# Substitutions in an antibody Fv against an AlpA family regulator

The target is an AlpA family phage regulatory protein from Arcobacteraceae.

Target sequence: MSDTLLKKPDILKILKIGRNKLYDIINSGDFIKPVRLPNTQIDLYSNNELQDWIQKQKEVRNKTPSFMSPNSQKREN

Starting Fv, numbered sequentially along each chain: VH: QVQLVQSGAEVKKPGSSVKVSCKASGYTGTNRSIHWVRQAPGQGLEWIGYIDLDLEIIEYNQNFKDKATITADESTNTAYMELSSLRSEDTAFYFCARFEFGLDYWGQGTTVTVSS VL: DIQLTQSPSSLSASVGDRVTMSCKSSQSLISDVNGKSRFAWYQQKPGKAPKLLIYWADTLESGVPSRFSGSGSGTDFTLTISSLQPEDIATYYCHQWNNGYTFGGGTKLEIK

This is the structural model for those sequences.
Amino acid sequence: MSDTLLKKPDILKILKIGRNKLYDIINSGDFIKPVRLPNTQIDLYSNNELQDWIQKQKEVRNKTPSFMSPNSQKREN
Amino acid sequence: QVQLVQSGAEVKKPGSSVKVSCKASGYTGTNRSIHWVRQAPGQGLEWIGYIDLDLEIIEYNQNFKDKATITADESTNTAYMELSSLRSEDTAFYFCARFEFGLDYWGQGTTVTVSS
Amino acid sequence: DIQLTQSPSSLSASVGDRVTMSCKSSQSLISDVNGKSRFAWYQQKPGKAPKLLIYWADTLESGVPSRFSGSGSGTDFTLTISSLQPEDIATYYCHQWNNGYTFGGGTKLEIK
Repeated sequence: MSDTLLKKPDILKILKIGRNKLYDIINSGDFIKPVRLPNTQIDLYSNNELQDWIQKQKEVRNKTPSFMSPNSQKREN
Repeated sequence: QVQLVQSGAEVKKPGSSVKVSCKASGYTGTNRSIHWVRQAPGQGLEWIGYIDLDLEIIEYNQNFKDKATITADESTNTAYMELSSLRSEDTAFYFCARFEFGLDYWGQGTTVTVSS
Repeated sequence: DIQLTQSPSSLSASVGDRVTMSCKSSQSLISDVNGKSRFAWYQQKPGKAPKLLIYWADTLESGVPSRFSGSGSGTDFTLTISSLQPEDIATYYCHQWNNGYTFGGGTKLEIK
């Protein structure tokens, strides 16, 4: 599938987040890097890279053990 | 070096309007937001609103929603703030500022004086 | 709306003194992305635009003297000047961007 370049408003819509959270994510160092077209100051983002980033967030969620609820957490040393 | 250069001082009569400009240059950040801040003589700082050129959002302090209109020309990196129906209480210094992590670069300020 | 309350409203101290001033927020300013407070300190000298000193509550802005430091998180914040200098005569403002953009009322610092 061919890639498309997204503006920041498109990212807000896709991720369903607000402005402050978007800028915190962008500045965290763990978000995708922008593409800047020549002679512009507009940062654009690859949709393919955004989808890969979303997949990575799903993988982080899946690594959280579901059996670690407060009532079932017992440590055996 | 980010620089913000504002238009010159204005003297206005009550009931008129004024439009202040703020030209940004030397931009290197990821956030193209321009904020407007008021300071009446001898008073503290009061946030008016911002325009975010990247997110295409304008947000106002509720107290200024019927007073201020913020616009921008993206091709020249210039933000504008128009104050309508001027009253003597609108006499103040008006600053523009860039937001990245806090308001890190400020314009020099524009004095608006409203007098009969 | 988030209110910021600065204290004291004015402060007088001698060159070389350790100076502290506080800012209290009506609501927590913590980002759920990075755990930092959406909070900054500014210095304003008469007739000049404000100057950013501290952002994220405790991060010193580039070019700001190391005698300035910020501390606190969530709702309670402190600006400290470890050894007051004559050029530190100014009004100091706190600022938040967690919801809207609110300034505190300022602390005017004078030197005896």

Nothing here is measured in a lab: every structure is predicted, and every outcome reflects how a model rates the interface.

## The light-chain and heavy-chain CDR1 loops

Step 1 makes the light-chain substitution Arg38Pro, which scores below the starting design. The arginine rests against target Asn20 and forms a salt bridge with target Asp24, whereas proline makes no lasting contact. Heavy-chain Glu56 also loses its salt bridge to target Lys7, and light-chain Trp97 its backbone hydrogen bond to target Asn20. Both the missing charge and proline's restricted backbone may contribute. The starting design remains the parent, the design on which the next step builds.

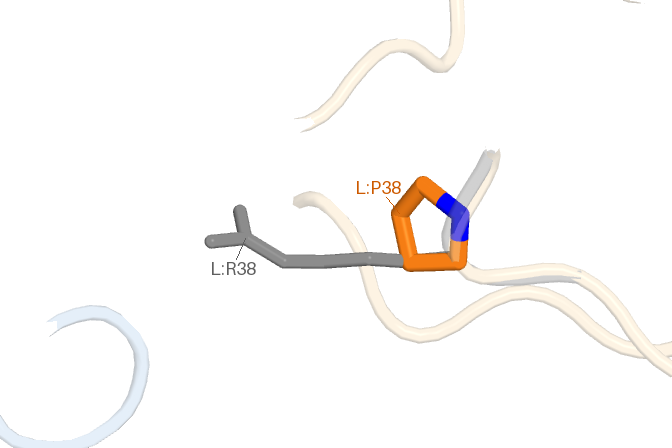
Light-chain Arg38Pro, with the old binder laid onto the new pose, the old side chain gray and the new one orange; target residues, blue in other close-ups, are too distant to appear. Only one of the repeated predictions is pictured each time, with dashes for its possible hydrogen bonds; a bond that most other predictions lack is treated as absent in the text.

Step 2 tries heavy-chain Tyr27Asn and scores about level with the parent, which stays. The tyrosine only grazes target Gln41, and asparagine has no regular partner. Heavy-chain Leu55 also slips off target Pro9, so neither contact seems to matter much.

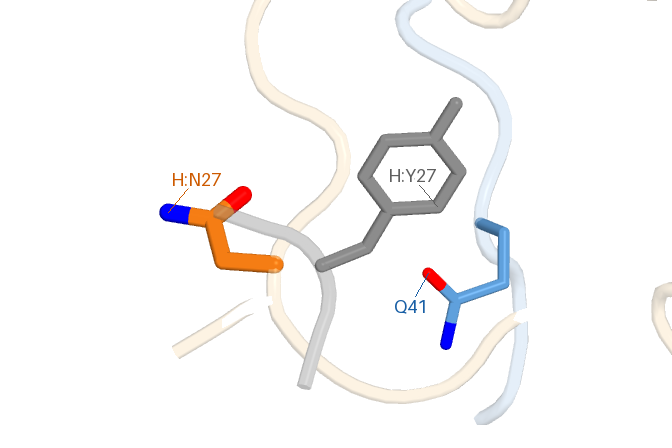
Heavy-chain Tyr27Asn beside target Gln41.

## Around target Arg19, Lys21 and Tyr23

Step 3 combines heavy-chain Tyr50Phe, Ile57Gln and Glu100Gln. By the model, this variant is more likely to bind, and it becomes the parent. Phe50 lies against target Arg19 as the tyrosine did. Gln57 brushes target Leu12 and Arg19, where isoleucine had no steady contact, and position 100 engages the target in neither form. These small differences do not clearly explain the gain, and no single substitution can take the credit.

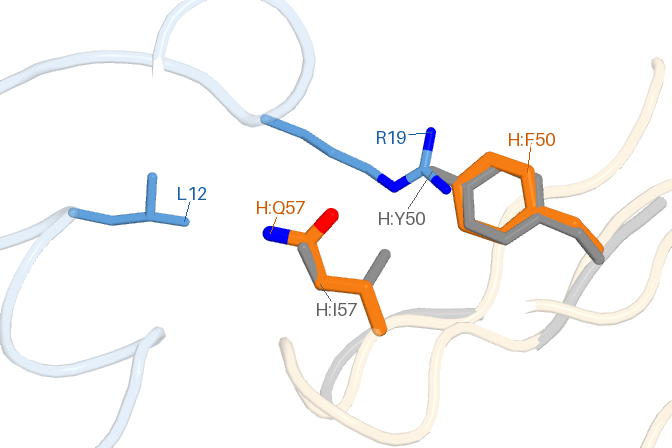
Heavy-chain Tyr50Phe and Ile57Gln with target Leu12 and Arg19.

In step 4, light-chain Asp32Ser leaves the predicted likelihood of binding about unchanged and is not kept. A salt bridge with target Lys21 gives way to a faint touch on the same residue. Salt bridges exposed to water often contribute little, which may be the case here.

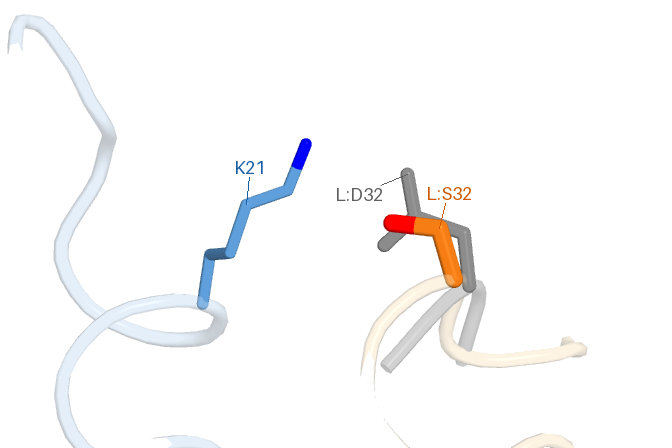
Light-chain Asp32Ser next to target Lys21.

Step 5 brings together heavy-chain His35Trp and Asp52Glu with light-chain Tyr101Phe. The set scores below the parent and is dropped. Trp35 meets target Arg19 more fully than histidine did, while Phe101 replaces a hydrogen bond to that arginine with plain packing. Glu52 keeps the salt bridge to target Arg19 and the hydrogen bond to target Tyr23, but no longer lies against that tyrosine. Heavy-chain Ser33 loses its hydrogen bond to target Arg19, and heavy-chain Asp54 lets go of target Lys8. Added bulk may disturb this polar network, though the effects cannot be separated.

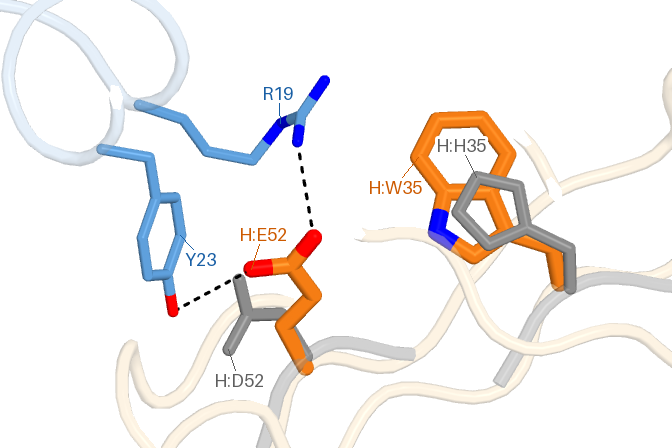
Heavy-chain Asp52Glu and His35Trp with target Arg19 and Tyr23.

Heavy-chain Phe50His, in step 6, scores much like the parent, so Phe50 stays. The smaller, more polar ring only skims target Arg19, which suggests that close packing from this position is dispensable.

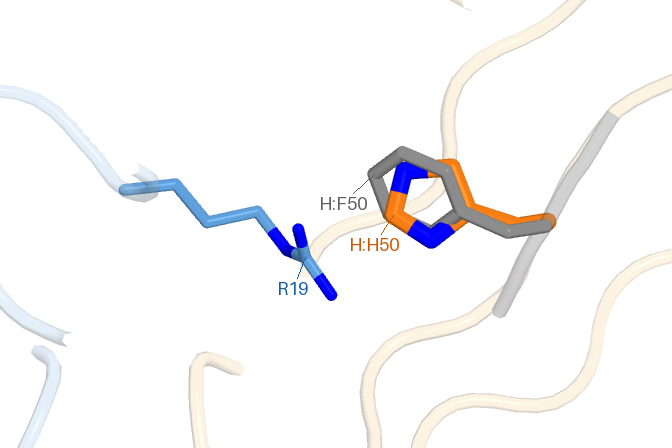
Heavy-chain Phe50His beside target Arg19.

Step 7 makes heavy-chain Phe50Arg, Asp52Tyr and Gln57Phe. The model finds the result less likely to bind, and the parent stands. The pose shifts: Arg50 leaves target Arg19 for a glancing contact with Asn20, while Phe57 lies across target Arg19, Asn20 and Tyr23. Tyr52 still leans on target Tyr23, but trades the aspartate's polar bonds to Arg19 and Tyr23 for a hydrogen bond to target Asn27.

Heavy-chain Asn31 and Asp54 gain hydrogen bonds, but heavy-chain Ser33, Leu55 and Glu56 lose contacts with target Arg19, Leu12 and Lys7, respectively. Light-chain Asp32 also ends up near the like charge of target Asp24. One plausible cause is that removing an acid and adding a base makes the site less welcoming to target Arg19.

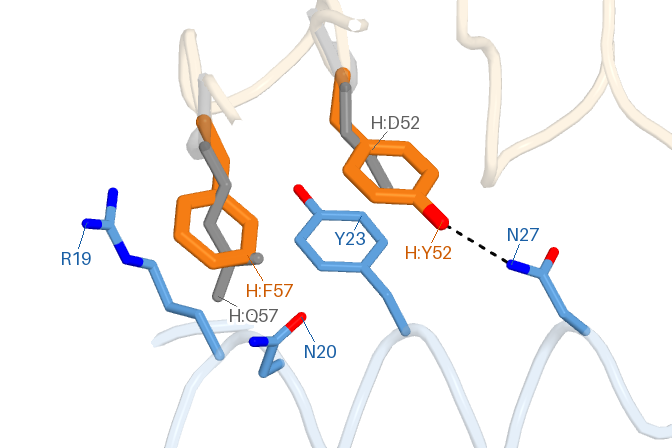
Heavy-chain Asp52Tyr and Gln57Phe with target Arg19, Asn20, Tyr23 and Asn27, the old binder laid onto the new pose.

Step 8 introduces heavy-chain Asn31Glu, which scores above the parent and is carried forward. Glutamate preserves the asparagine's packing against target Tyr23 and adds a salt bridge to target Arg19. Its extra reach and negative charge probably account for the gain, since they add a partner without sacrificing the existing one.

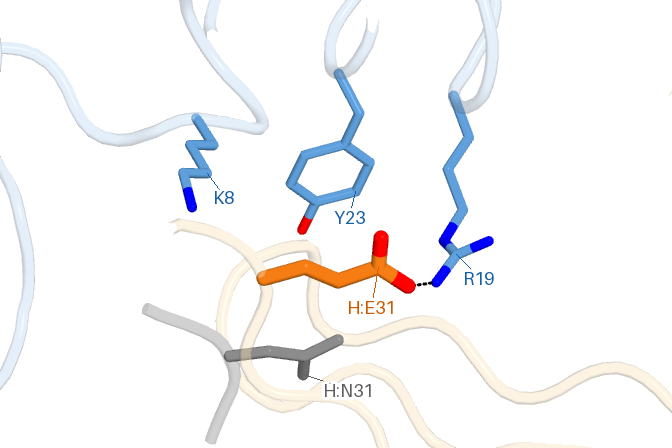
Heavy-chain Asn31Glu with target Lys8, Arg19 and Tyr23.

With heavy-chain Asp52Gln, step 9 scores far below the new parent and is discarded. The aspartate pairs with target Arg19, and it both touches and hydrogen-bonds to target Tyr23. With the longer, neutral glutamine, the model cannot place the antibody reliably, so there are no new contacts to interpret. Charge, length or both may matter.

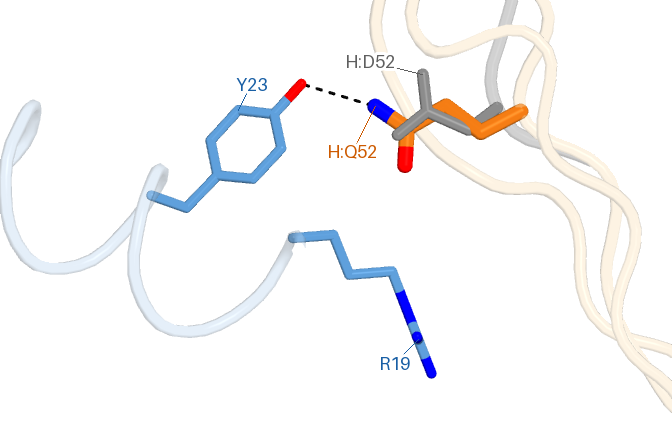
Heavy-chain Asp52Gln with target Arg19 and Tyr23.

## The CDR3 loops and the target's C-terminal tail

Step 10 combines heavy-chain Phe50Tyr and Phe101Glu with light-chain Asp32Ser and Tyr101Trp. This design is more likely to bind, by the model, and takes over as parent. Light-chain Ser32 exchanges the aspartate's salt bridge to target Lys21 for hydrogen bonding to target Glu76, partly through backbone. Light-chain Trp101 lies against target Arg19 instead of hydrogen-bonding to it. Heavy-chain Tyr50 contacts that arginine more lightly than phenylalanine did, and heavy-chain Glu101 keeps the contact with target Asn27.

Light-chain Arg38 gains a salt bridge to target Glu76, light-chain Trp56 settles against target Asp24, and heavy-chain Arg32 against target Gln41. Meanwhile, heavy-chain Asp52 loses its salt bridge to target Arg19, and heavy-chain Leu55 its contact with target Pro9. Engaging the tail may help, but Asp32Ser alone was neutral in an earlier parent, so the gain belongs to the set.

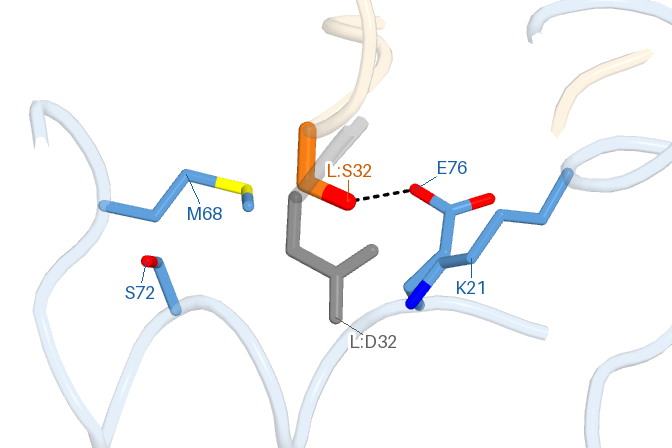
Light-chain Asp32Ser with target Lys21, Met68, Ser72 and Glu76.

Step 11 pairs heavy-chain Thr30Tyr and Arg32Asn with light-chain Trp97Thr and Trp101Tyr. It falls far below the parent, and none of it is kept. In the parent, heavy-chain Thr30 makes a backbone hydrogen bond to target Lys8, touches target Ile26 and hydrogen-bonds to target Asn27. Tyrosine gives these up to rest on target Gln41, which position 32 no longer holds. Light-chain Thr97 lacks the tryptophan's backbone bond to target Asn20, while Tyr101 recovers its hydrogen bond to target Arg19. Heavy-chain Glu31 loses target Arg19 and Tyr23, and heavy-chain Glu101 loses target Asn27. A dislodged CDR-H1 is a reasonable explanation, though no substitution is tested alone.

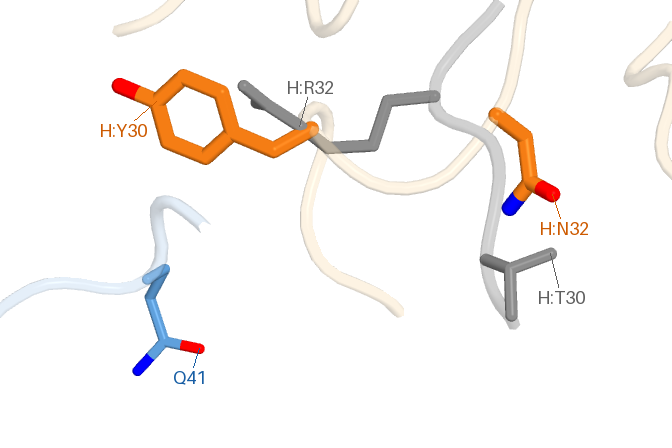
Heavy-chain Thr30Tyr and Arg32Asn near target Gln41, the old binder laid onto the new pose.

## CDR-H2, CDR-L3 and the target's Arg19 to Asn27 helix

Step 12 tests heavy-chain Asp52Phe, which the model rates far less likely to bind, so the parent is retained. Phenylalanine cannot reproduce the aspartate's hydrogen bond to target Tyr23. The antibody adopts a different pose, with the ring against target Tyr23, Ile26 and Asn27. Broader packing apparently does not make up for the lost polar arrangement.

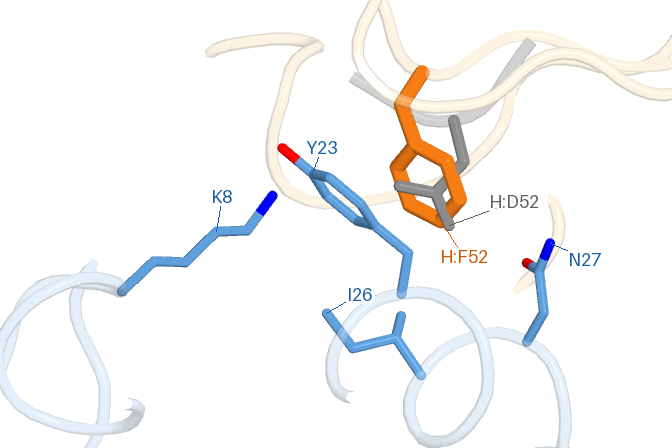
Heavy-chain Asp52Phe with target Lys8, Tyr23, Ile26 and Asn27, the old binder laid onto the new pose.

Light-chain Asn98Ser, in step 13, scores on a par with the parent and is not adopted. The backbone hydrogen bond to target Asn20 survives, as expected if it depends little on this side chain. Light-chain Ser32 loses a hydrogen bond to target Glu76 at no evident cost.

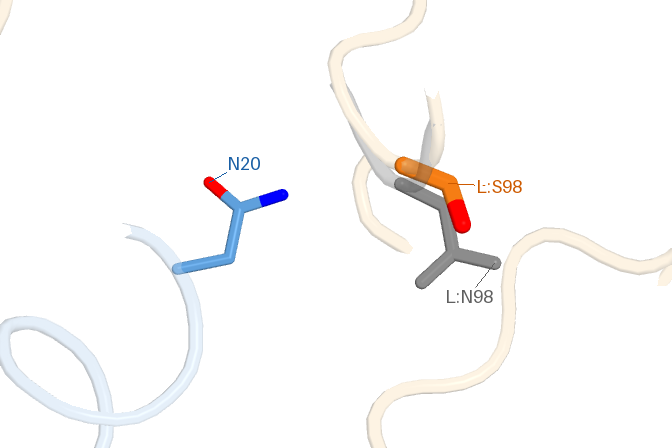
Light-chain Asn98Ser beside target Asn20.

Step 14 makes heavy-chain Asp54Leu, Phe99Leu and Glu101Gln along with light-chain Asn99Gln. The variant scores far below the parent and is set aside. In the parent, heavy-chain Asp54 lies against target Lys8 in a salt bridge, and heavy-chain Glu101 meets target Asn27. Heavy-chain Phe99 and light-chain Asn99 only brush target Arg19 and Asn77, respectively. The variant has no trustworthy pose to compare. Removing acids from a binder that faces basic residues is a possible cause, but it is not isolated.

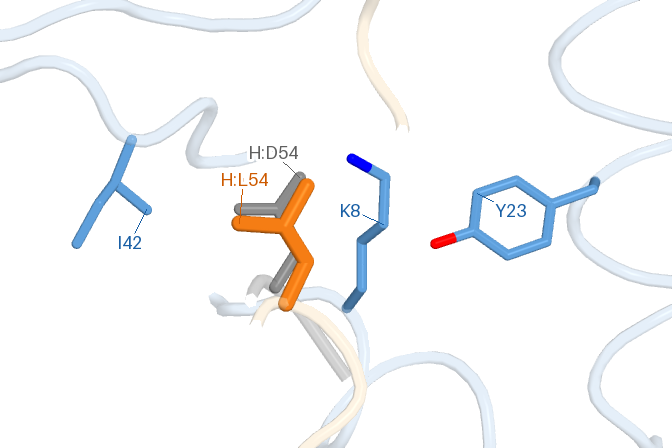
Heavy-chain Asp54Leu with target Lys8, Tyr23 and Ile42.

Step 15 tries heavy-chain Asp52Asn. By the model, binding becomes far less likely, and the parent stays. The pose changes, and asparagine rests against target Tyr23 while hydrogen-bonding to target Asn27 instead. Because asparagine nearly matches aspartate in size, the carboxylate itself seems to matter, even though this parent shows no salt bridge from position 52.

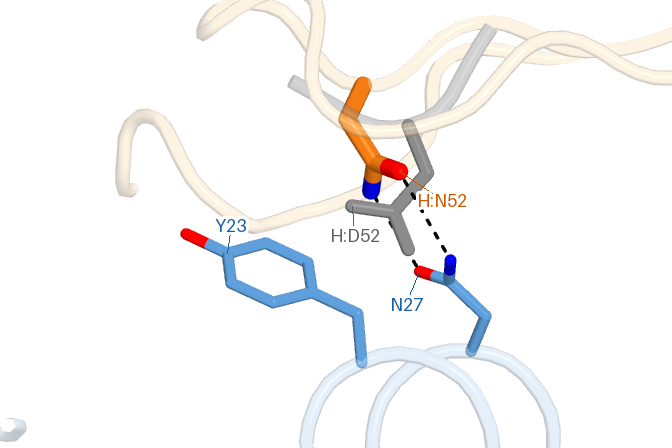
Heavy-chain Asp52Asn with target Tyr23 and Asn27, the old binder laid onto the new pose.

## The interface as a whole

The best design comes from step 10. It scores far above the start and has a confidently predicted interface. It carries heavy-chain Asn31Glu, Ile57Gln, Glu100Gln and Phe101Glu with light-chain Asp32Ser and Tyr101Trp, and heavy-chain position 50 is back to tyrosine.

Final Fv: VH: QVQLVQSGAEVKKPGSSVKVSCKASGYTGTERSIHWVRQAPGQGLEWIGYIDLDLEQIEYNQNFKDKATITADESTNTAYMELSSLRSEDTAFYFCARFQEGLDYWGQGTTVTVSS VL: DIQLTQSPSSLSASVGDRVTMSCKSSQSLISSVNGKSRFAWYQQKPGKAPKLLIYWADTLESGVPSRFSGSGSGTDFTLTISSLQPEDIATYYCHQWNNGWTFGGGTKLEIK

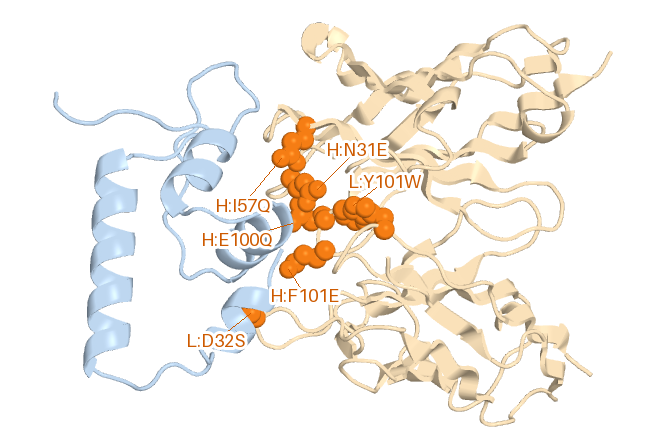
The final complex, with the target pale blue, the binder pale orange and side chains that differ from the start as orange spheres.

The predictions favor an acidic heavy-chain surface facing target Lys7, Lys8, Arg19 and Tyr23. The clearest evidence is for aspartate at heavy-chain position 52 and glutamate at 31. Heavy-chain Asp54 and Glu56, the small polar Thr30 and the hydrophobic Leu55 complete this patch, though none is tested alone. On the light chain, the model prefers arginine to proline at position 38, opposite target Asp24 and Glu76, and favors Ser32 and Trp101 as part of a combination.

Heavy-chain positions 27 and 50 and light-chain position 98 tolerate the single substitutions tried. The predictions argue against replacing heavy-chain Asp52, even with a similar amide. Less certainly, they also argue against crowding CDR-H1, removing the acid beside target Lys8 or adding positive charge near target Arg19.